Antibody Fv design against a Porphyromonas DUF721 domain-containing protein

The target was a DUF721 domain-containing protein from Porphyromonas: MRRSEPQRLGALLKNLIEEEPELAQGLYRERAIAFFWERFAPIRPFVRDIFFRNNTLHIQLRSSAAAQTISDQKENIMQLINQELHYRVIEEIRIF

The starting Fv, numbered sequentially along each chain, was: VH: EVTLKESGPALVKPTQTLTLTCTFSGFSLSTLLSMIGWIRQPPGKALEWLANILIADLKSYNPSLKNRLTISKDTSKNQVVLTMTNMDPVDTATYYCARTDNKSISVWGQGTMVTVSS VL: DIQMTQSPSSLSASVGDRVTITCLASEDIDDVLAWYQQKPGKAPKLLIYAADKLKSGVPSRFSGSGSGTDYTLTISSLQPEDFATYYCQQHLSFPYTFGGGTKVEIK

The two are predicted to dock like this:
């Protein structure tokens, strides 16, 4: 059930981007954060907050050690999420 | 194909330091996708989480045991090491190492029984 | 710390029975909950993750449900190999915490 829901939503979002681009981008951003929590579950306790500002994903970590560790991985995080969504929702990740 | 195996002494005297080694294969600790953790279980009692390590240097500890625990990765080997200081008979338990990924604690080692007695 | 209260602590059931085990979290854990099966002398084995997702290879008679603070493991038709101790566990925040366990025994 849950696995088929993301695939169907992906297809709906691709169709929506042409007709309702602001709504579609908002939904992609929500999906990107959901994938972040699902895919990177091991780091969830180290994350204080995660949010978009425009096309930049901001990740606030609970410690400087976590921030450094996550910063070293931000390109991998961005590529994995954009690839899973089949849409370039994240243009930049900012770690703080 | 993911495996973890615990090794260490079966018997430890009170006040001594326990050193346990987890040898793993079939996955990497160099990404954000997996942690190795230690969980213990006293005979007939519930499971208790002890510590996790992610990417060799991002660590977390059970706060009730924090001053007694150290977790580290041996970078030259696929091994994670847990040390626990000032052992007491109440620390008698089976100690497991386990992999945590996006499916919770998905793979457990067989466990190693550690008895603490005079 | 998030406390996990599991009930019942033990139960007796017959082969073919429907068994329900509950787990209460002291605060909302956003479905970040797993269920494990443990047989005597063996390591725990993951059954359910993300509250309701069945790990590959686990029989479909096992199911998970619930949300927020209230979670349930259900065995729709108990089999002889299902007599074991079951644990819930949250991994939303450190320290990771387990329920006290539910021992399912043959009646």
């Amino acid at each position: 059930m849950r696995r088929s829901e993301p695939q169907r939503l992906g297809a709906l979002l691709k169709n929506l981007i042409e007709e309702e681009p602001e709504l579609a981008q908002g939904l992609y951003r929500e999906r990107a954060i959901a994938f972040f929590w699902e895919r990177f579950a091991p780091i969830r306790p180290f994350v204080r907050d995660i949010f978009f500002r425009n096309n930049t994903l901001h990740i606030q970590l609970r410690s400087s050690a976590a921030a450094q560790t996550i910063s070293d991985q931000k390109e991998n995080i961005m590529q994995l999420i954009n690839q899973e969504l089949h849409y370039r929702v994240i243009e930049e990740i900012r770690i703080f | 194909e993911v495996t973890l195996k615990e090794s260490g002494p079966a018997l430890v005297k009170p006040t001594q330091t326990l050193t346990l080694t987890c040898t793993f294969s079939g996955f990497s600790l160099s990404t954000l996708l997996s942690m190795i953790g230690w969980i213990r279980q006293p005979p007939g009692k519930a499971l208790e989480w002890l510590a996790n390590i992610l990417i060799a240097d991002l660590k977390s500890y059970n706060p009730s045991l924090k001053n007694r625990l150290t977790i580290s990765k041996d970078t030259s080997k696929n091994q994670v090491v847990l040390t626990m200081t000032n052992m007491d008979p109440v620390d008698t338990a089976t100690y497991y190492c386990a992999r945590t990924d996006n499916k919770s604690i998905s793979v457990w080692g067989q466990g190693t029984m550690v008895t603490v007695s005079s | 710390d998030i406390q996990m209260t599991q009930s019942p602590s033990s139960l007796s059931a017959s082969v073919g029975d429907r068994v329900t085990i509950t787990c209460l979290a002291s605060e909302d854990i956003d479905d970040v909950l797993a269920w494990y099966q443990q047989k005597p002398g063996k390591a725990p084995k993951l059954l359910i993750y993300a509250a309701d997702k069945l790990k590959s290879g686990v029989p479909s008679r096992f199911s998970g449900s619930g949300s927020g603070t209230d979670y349930t493991l259900t065995i729709s038709s108990l089999q002889p190999e299902d007599f074991a101790t079951y644990y819930c566990q949250q991994h939303l925040s450190f320290p990771y915490t387990f329920g006290g366990g539910t021992k399912v025994e043959i009646k």

All structures and outcomes below were computed rather than measured, and real binding may differ.

The first candidate combined heavy M35L, heavy I55L and light L92F. In the parent, heavy M35 lay against target P42, heavy I55 against target T69 and Q73, and light L92 against target R44. Predicted binding was greatly reduced, and the mutations were dropped. The Fv could not be placed reliably. All three positions stayed hydrophobic, which suggested that shape mattered at one or more of them.

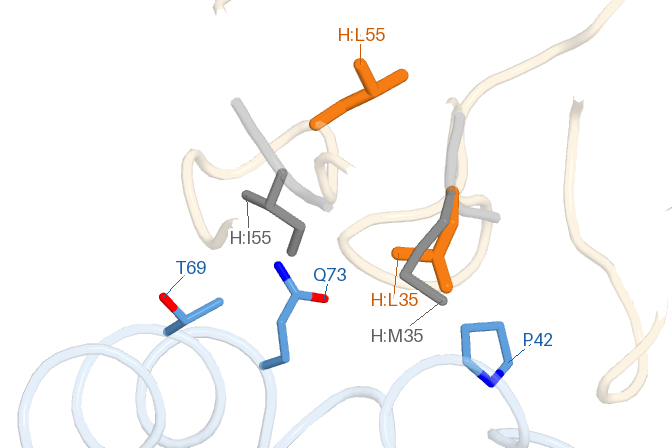
Heavy M35L and I55L are overlaid on the parent's pose, with old side chains gray, new ones orange, and target P42, T69 and Q73 blue. In every panel, a dashed line is a polar contact in that particular model; the text follows the consensus of the predictions, so the two can differ.

Light Y96W replaced a tyrosine that rested on target P45. This candidate was a poorer predicted binder and was not kept. Its position on the target was uncertain, but the larger indole may have fitted badly beside the proline.

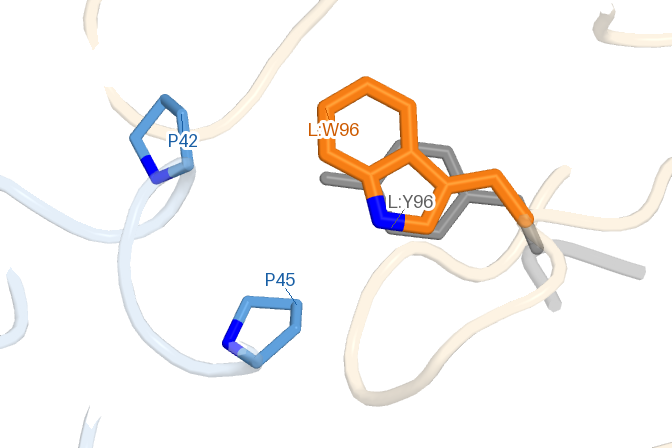
Light Y96W is shown with target P42 and P45.

Heavy L32N, L54F and L58E came next. Heavy L32 sat among target F40, I43, I70, Q73 and I77, heavy L54 grazed target I43 and F46, and heavy L58 covered target F46, A65, A66 and T69. The candidate badly underperformed in silico, so the parent stayed. No dependable complex emerged. Putting polar groups into two largely hydrophobic patches was a plausible cause, though no single mutation could be blamed.

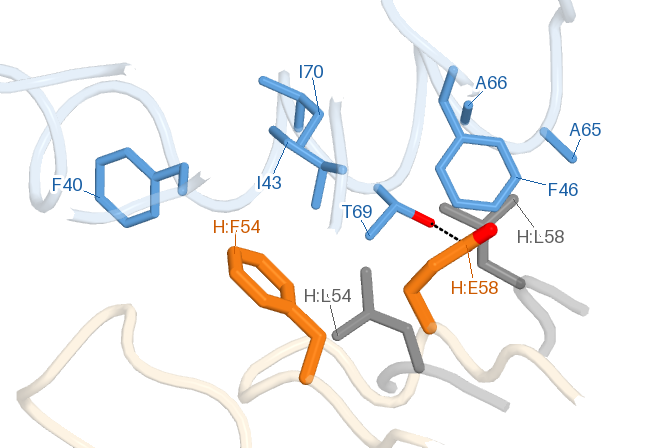
Heavy L58E and L54F are shown with target F40, I43, F46, A65, A66, T69 and I70.

Another candidate carried heavy L33E, light K55E and light L92D. Heavy L33 touched target R39 and F40, light L92 touched target R44, and light K55 had no consistent contact. Predicted binding was improved, and this became the parent. Heavy E33 kept both contacts and added a salt bridge to target R39, light D92 formed one with target R44, and light E55 remained unengaged. Elsewhere, heavy L54 settled onto target F46, while heavy I55 drew back from target T69 and heavy N102 from target R39. Pairing two arginines with carboxylates probably explained the gain, although the contributions were not separated.

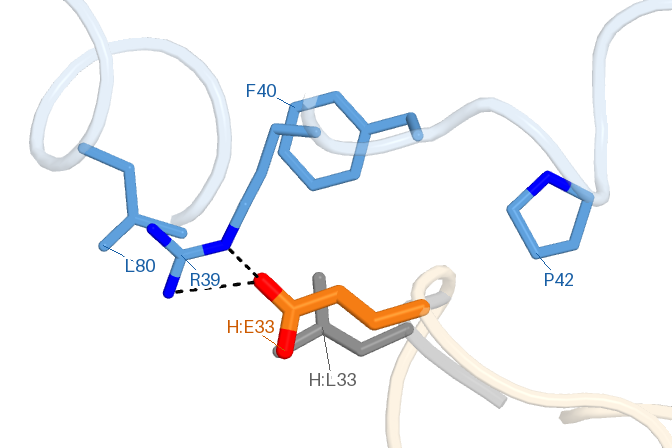
Heavy L33E is shown with target R39, F40, P42 and L80.

Light V32T, D92L and F94Y were then tried together. Light V32 leaned on target R44, light D92 paired with its charge, and light F94 lay across target P45 and F46. The result was a poorer predicted binder, which was discarded. Light T32 only brushed the arginine, light L92 touched it without a salt bridge, and light Y94 retained only target P45. Either the lost charge pair or the thinner packing could have been responsible.

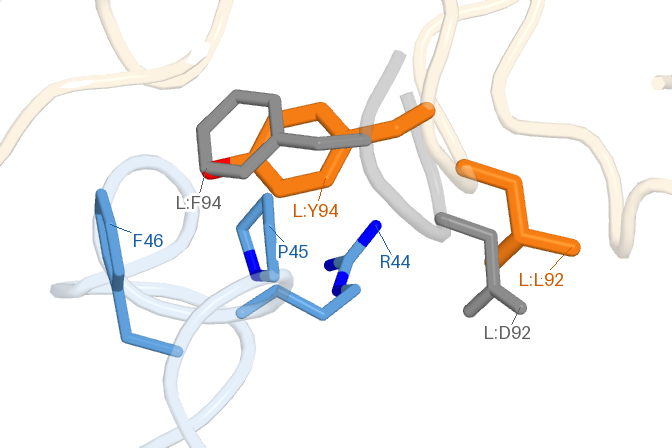
Light F94Y and D92L are shown with target R44, P45 and F46.

Light F94Y was also tested alone, adding a hydroxyl to the ring that met target P45 and F46. Predicted binding was essentially unchanged, and phenylalanine was retained. The Fv adopted a different pose, in which light Y94 hydrogen-bonded to target Q73, so the tie did not show that the two rings were interchangeable at the original site.

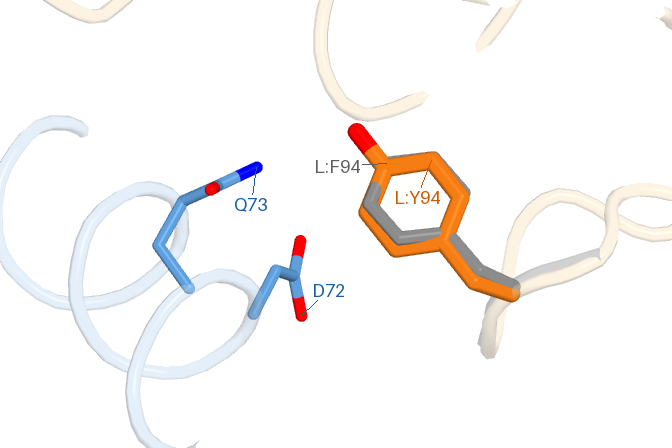
Light F94Y is shown with target D72 and Q73, with the parent overlaid on the candidate's pose.

Heavy N102S shortened a CDR-H3 residue that skimmed target E38, A41 and P42. The candidate roughly matched the parent in silico and was not adopted. Serine made the same marginal contacts, and light Y96 gained packing against target P45. The asparagine's amide apparently contributed little.

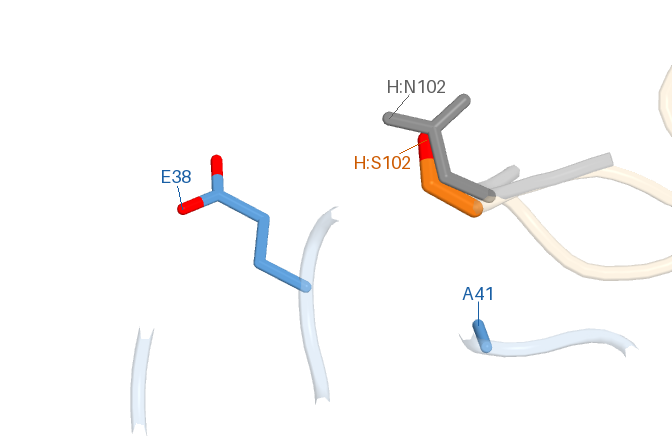
Heavy N102S is shown with target E38 and A41.

Light V32A trimmed the valine beside target R44. This left predicted binding about the same, and valine stayed. Alanine still lay against the arginine, although heavy L54 lost its packing with target F46. A small nonpolar side chain seemed sufficient here.

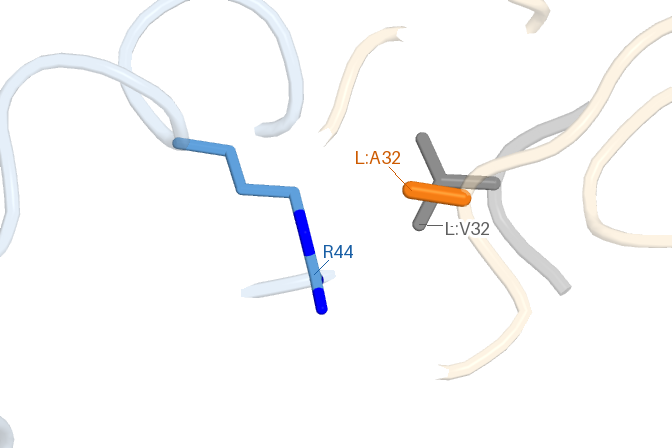
Light V32A is shown with target R44.

The next candidate joined heavy L32Y, heavy N102Y and light D30E. Heavy L32 occupied the patch around target F40, I43, I70 and I77, heavy N102 just reached target E38, A41 and P42, and light D30 formed a salt bridge with target R44. It was a much poorer predicted binder and was set aside. With no trustworthy pose, the cause remained open. Either tyrosine might have crowded the interface, or the longer acid might have misplaced its charge.

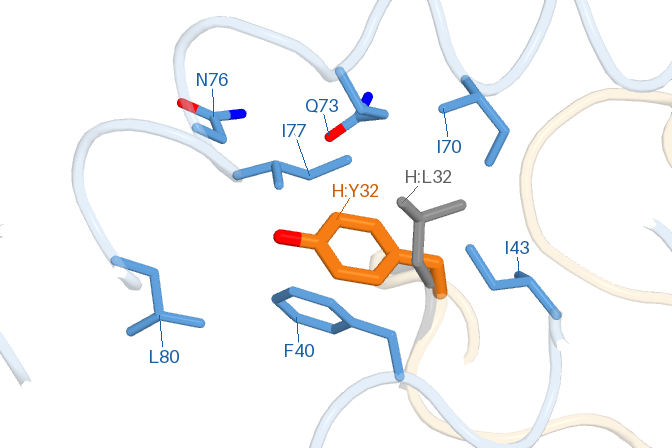
Heavy L32Y is shown with target F40, I43, I70, Q73 and I77.

Heavy E33L and light D92L restored two starting leucines, alongside heavy I55P. The acids had paired with target R39 and R44, respectively, and heavy I55 had touched target Q73. Predicted binding was reduced, and the parent stood. The leucines contacted the arginines without salt bridges, and the proline had no stable contact. Light V32 also came away from target R44, while heavy N102 regained target R39. This fitted a role for the charge pairs, though proline may have carried its own cost.

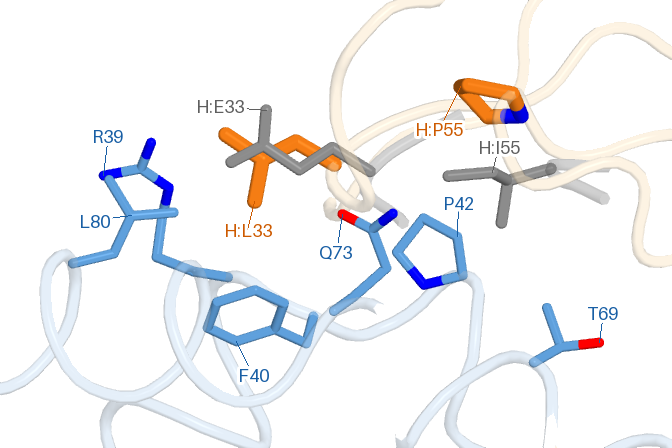
Heavy E33L and I55P are shown with target R39, F40, T69 and Q73.

Heavy L58K, T100V and N102H followed. Heavy L58 lay on target F46, A65, A66 and T69, whereas heavy T100 and N102 made only glancing contacts around target P42. In silico, the candidate underperformed by a wide margin and was dropped. It had no well-defined binding mode. A charged lysine on a mostly nonpolar patch was a likely liability, but the CDR-H3 mutations could not be excluded.

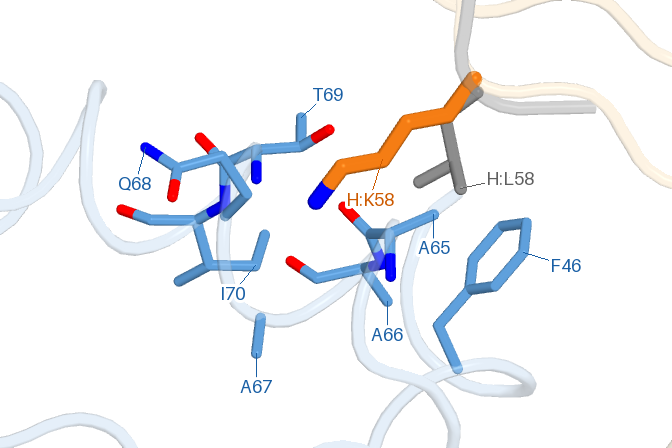
Heavy L58K is overlaid on the parent's pose beside target F46, A65, A66 and T69.

Heavy S34I changed a CDR-H1 serine that lightly touched target P42. This candidate was a better predicted binder and became the parent. Isoleucine touched that proline just as lightly, so the contacts did not explain the gain. The branched side chain may have steadied the loop.

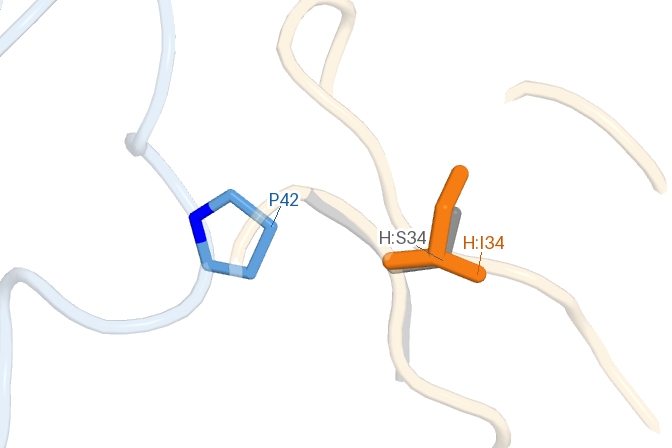
Heavy S34I is shown with target P42.

Heavy L58Q was combined with heavy T100I and light K53Y. The leucine covered target F46, A65, A66 and T69, the threonine grazed target P42, and the lysine had no persistent partner on the target. Predicted binding was sharply reduced, and none was kept. The complex could not be modelled with confidence. Glutamine, like glutamate and lysine before it, may have been too polar for heavy position 58, although each came with other mutations.

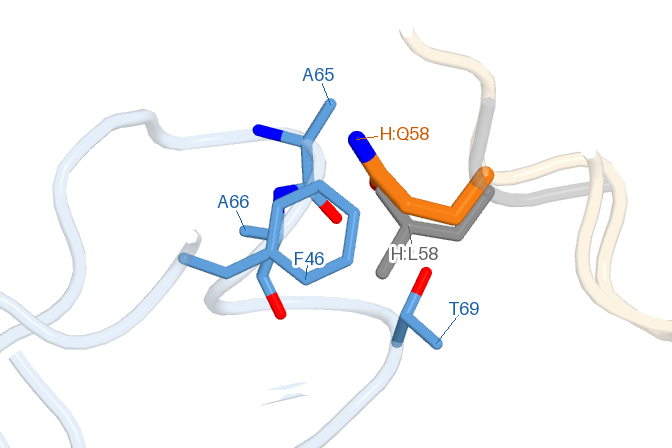
Heavy L58Q is shown with target F46, A65, A66 and T69.

Heavy E33L, heavy I34S and light D92L returned three positions to their starting residues. In the parent, the acids paired with target R39 and R44, and heavy I34 brushed target P42. The candidate underperformed in silico and was not adopted. Both salt bridges disappeared, as did the packing of heavy L54 on target F46 and light V32 on target R44, while heavy I55 gained target T69 and Q73. Light K55E was still present, so it evidently could not supply the earlier gains alone.

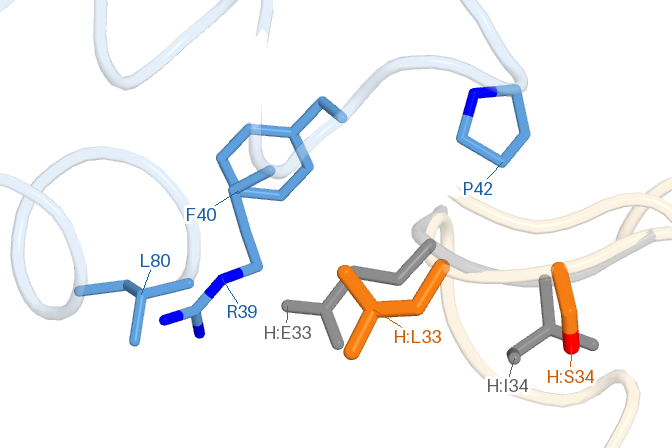
Heavy E33L and I34S are shown with target R39, F40, P42 and L80.

Heavy L54F, heavy A56G and light H91T were made together. Heavy L54 rested on target F46, heavy A56 skimmed target T69, and light H91 lightly touched target R44 and P45. The candidate outperformed the parent in silico and replaced it. Heavy F54 spread across target P42, I43 and F46, while heavy G56 and light T91 had only faint contacts with target T69 and P45, respectively. Heavy I55 gained target Q73, and heavy L32 lost target I70. The ring's broader hydrophobic coverage was a likely benefit, though it was not isolated. Its earlier appearance in a much poorer candidate suggested that heavy L32N or L58E had done the damage there.

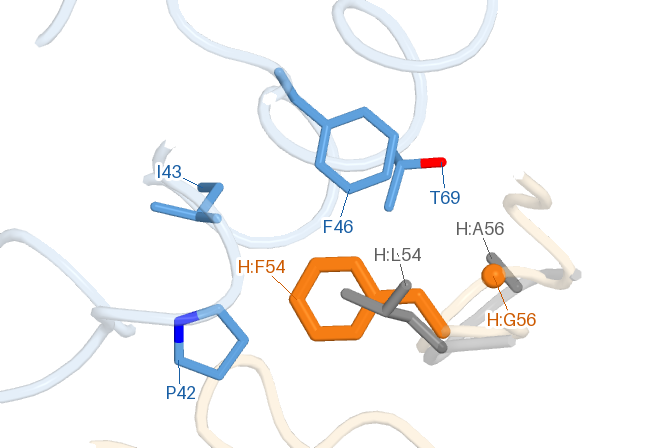
Heavy L54F and A56G are shown with target P42, I43, F46 and T69.

That candidate was the best overall and a far better predicted binder than the starting Fv. It carried heavy L33E, S34I, L54F and A56G with light K55E, H91T and L92D: VH: EVTLKESGPALVKPTQTLTLTCTFSGFSLSTLEIMIGWIRQPPGKALEWLANIFIGDLKSYNPSLKNRLTISKDTSKNQVVLTMTNMDPVDTATYYCARTDNKSISVWGQGTMVTVSS VL: DIQMTQSPSSLSASVGDRVTITCLASEDIDDVLAWYQQKPGKAPKLLIYAADKLESGVPSRFSGSGSGTDYTLTISSLQPEDFATYYCQQTDSFPYTFGGGTKVEIK

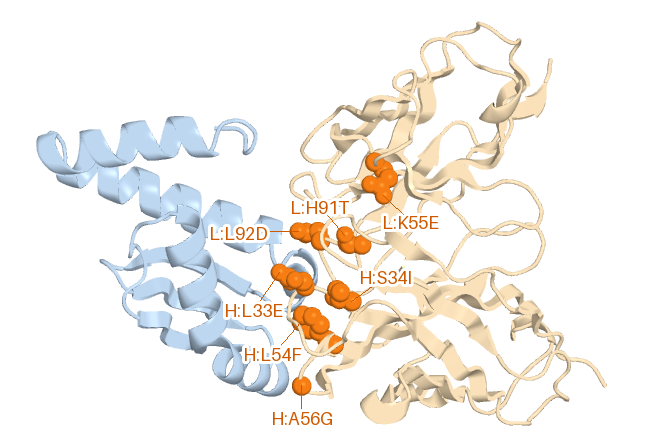
The final complex is shown with the target pale blue, the Fv pale orange and side chains that differ from the start as orange spheres.

Overall, the predictions favored a hydrophobic center with acids facing the target's arginines. The nonpolar contacts came from heavy L32 on target F40, Q73 and I77, heavy F54 on target P42, I43 and F46, and heavy L58 on target F46, A65, A66 and T69. Heavy M35 and light F94 and Y96 together covered target P42, P45 and F46, and heavy I55 met target Q73. The preferred charges were heavy E33 against target R39 and light D30 and D92 against target R44, with valine or alanine beside them at light position 32. Isoleucine was favored over serine at heavy position 34.

The predictions argued against tryptophan at light position 96. On the weaker evidence of combined mutations, they also disfavored polar residues at heavy position 58, polar or bulkier ones at heavy position 32, and replacing the arginine-facing acids with leucine.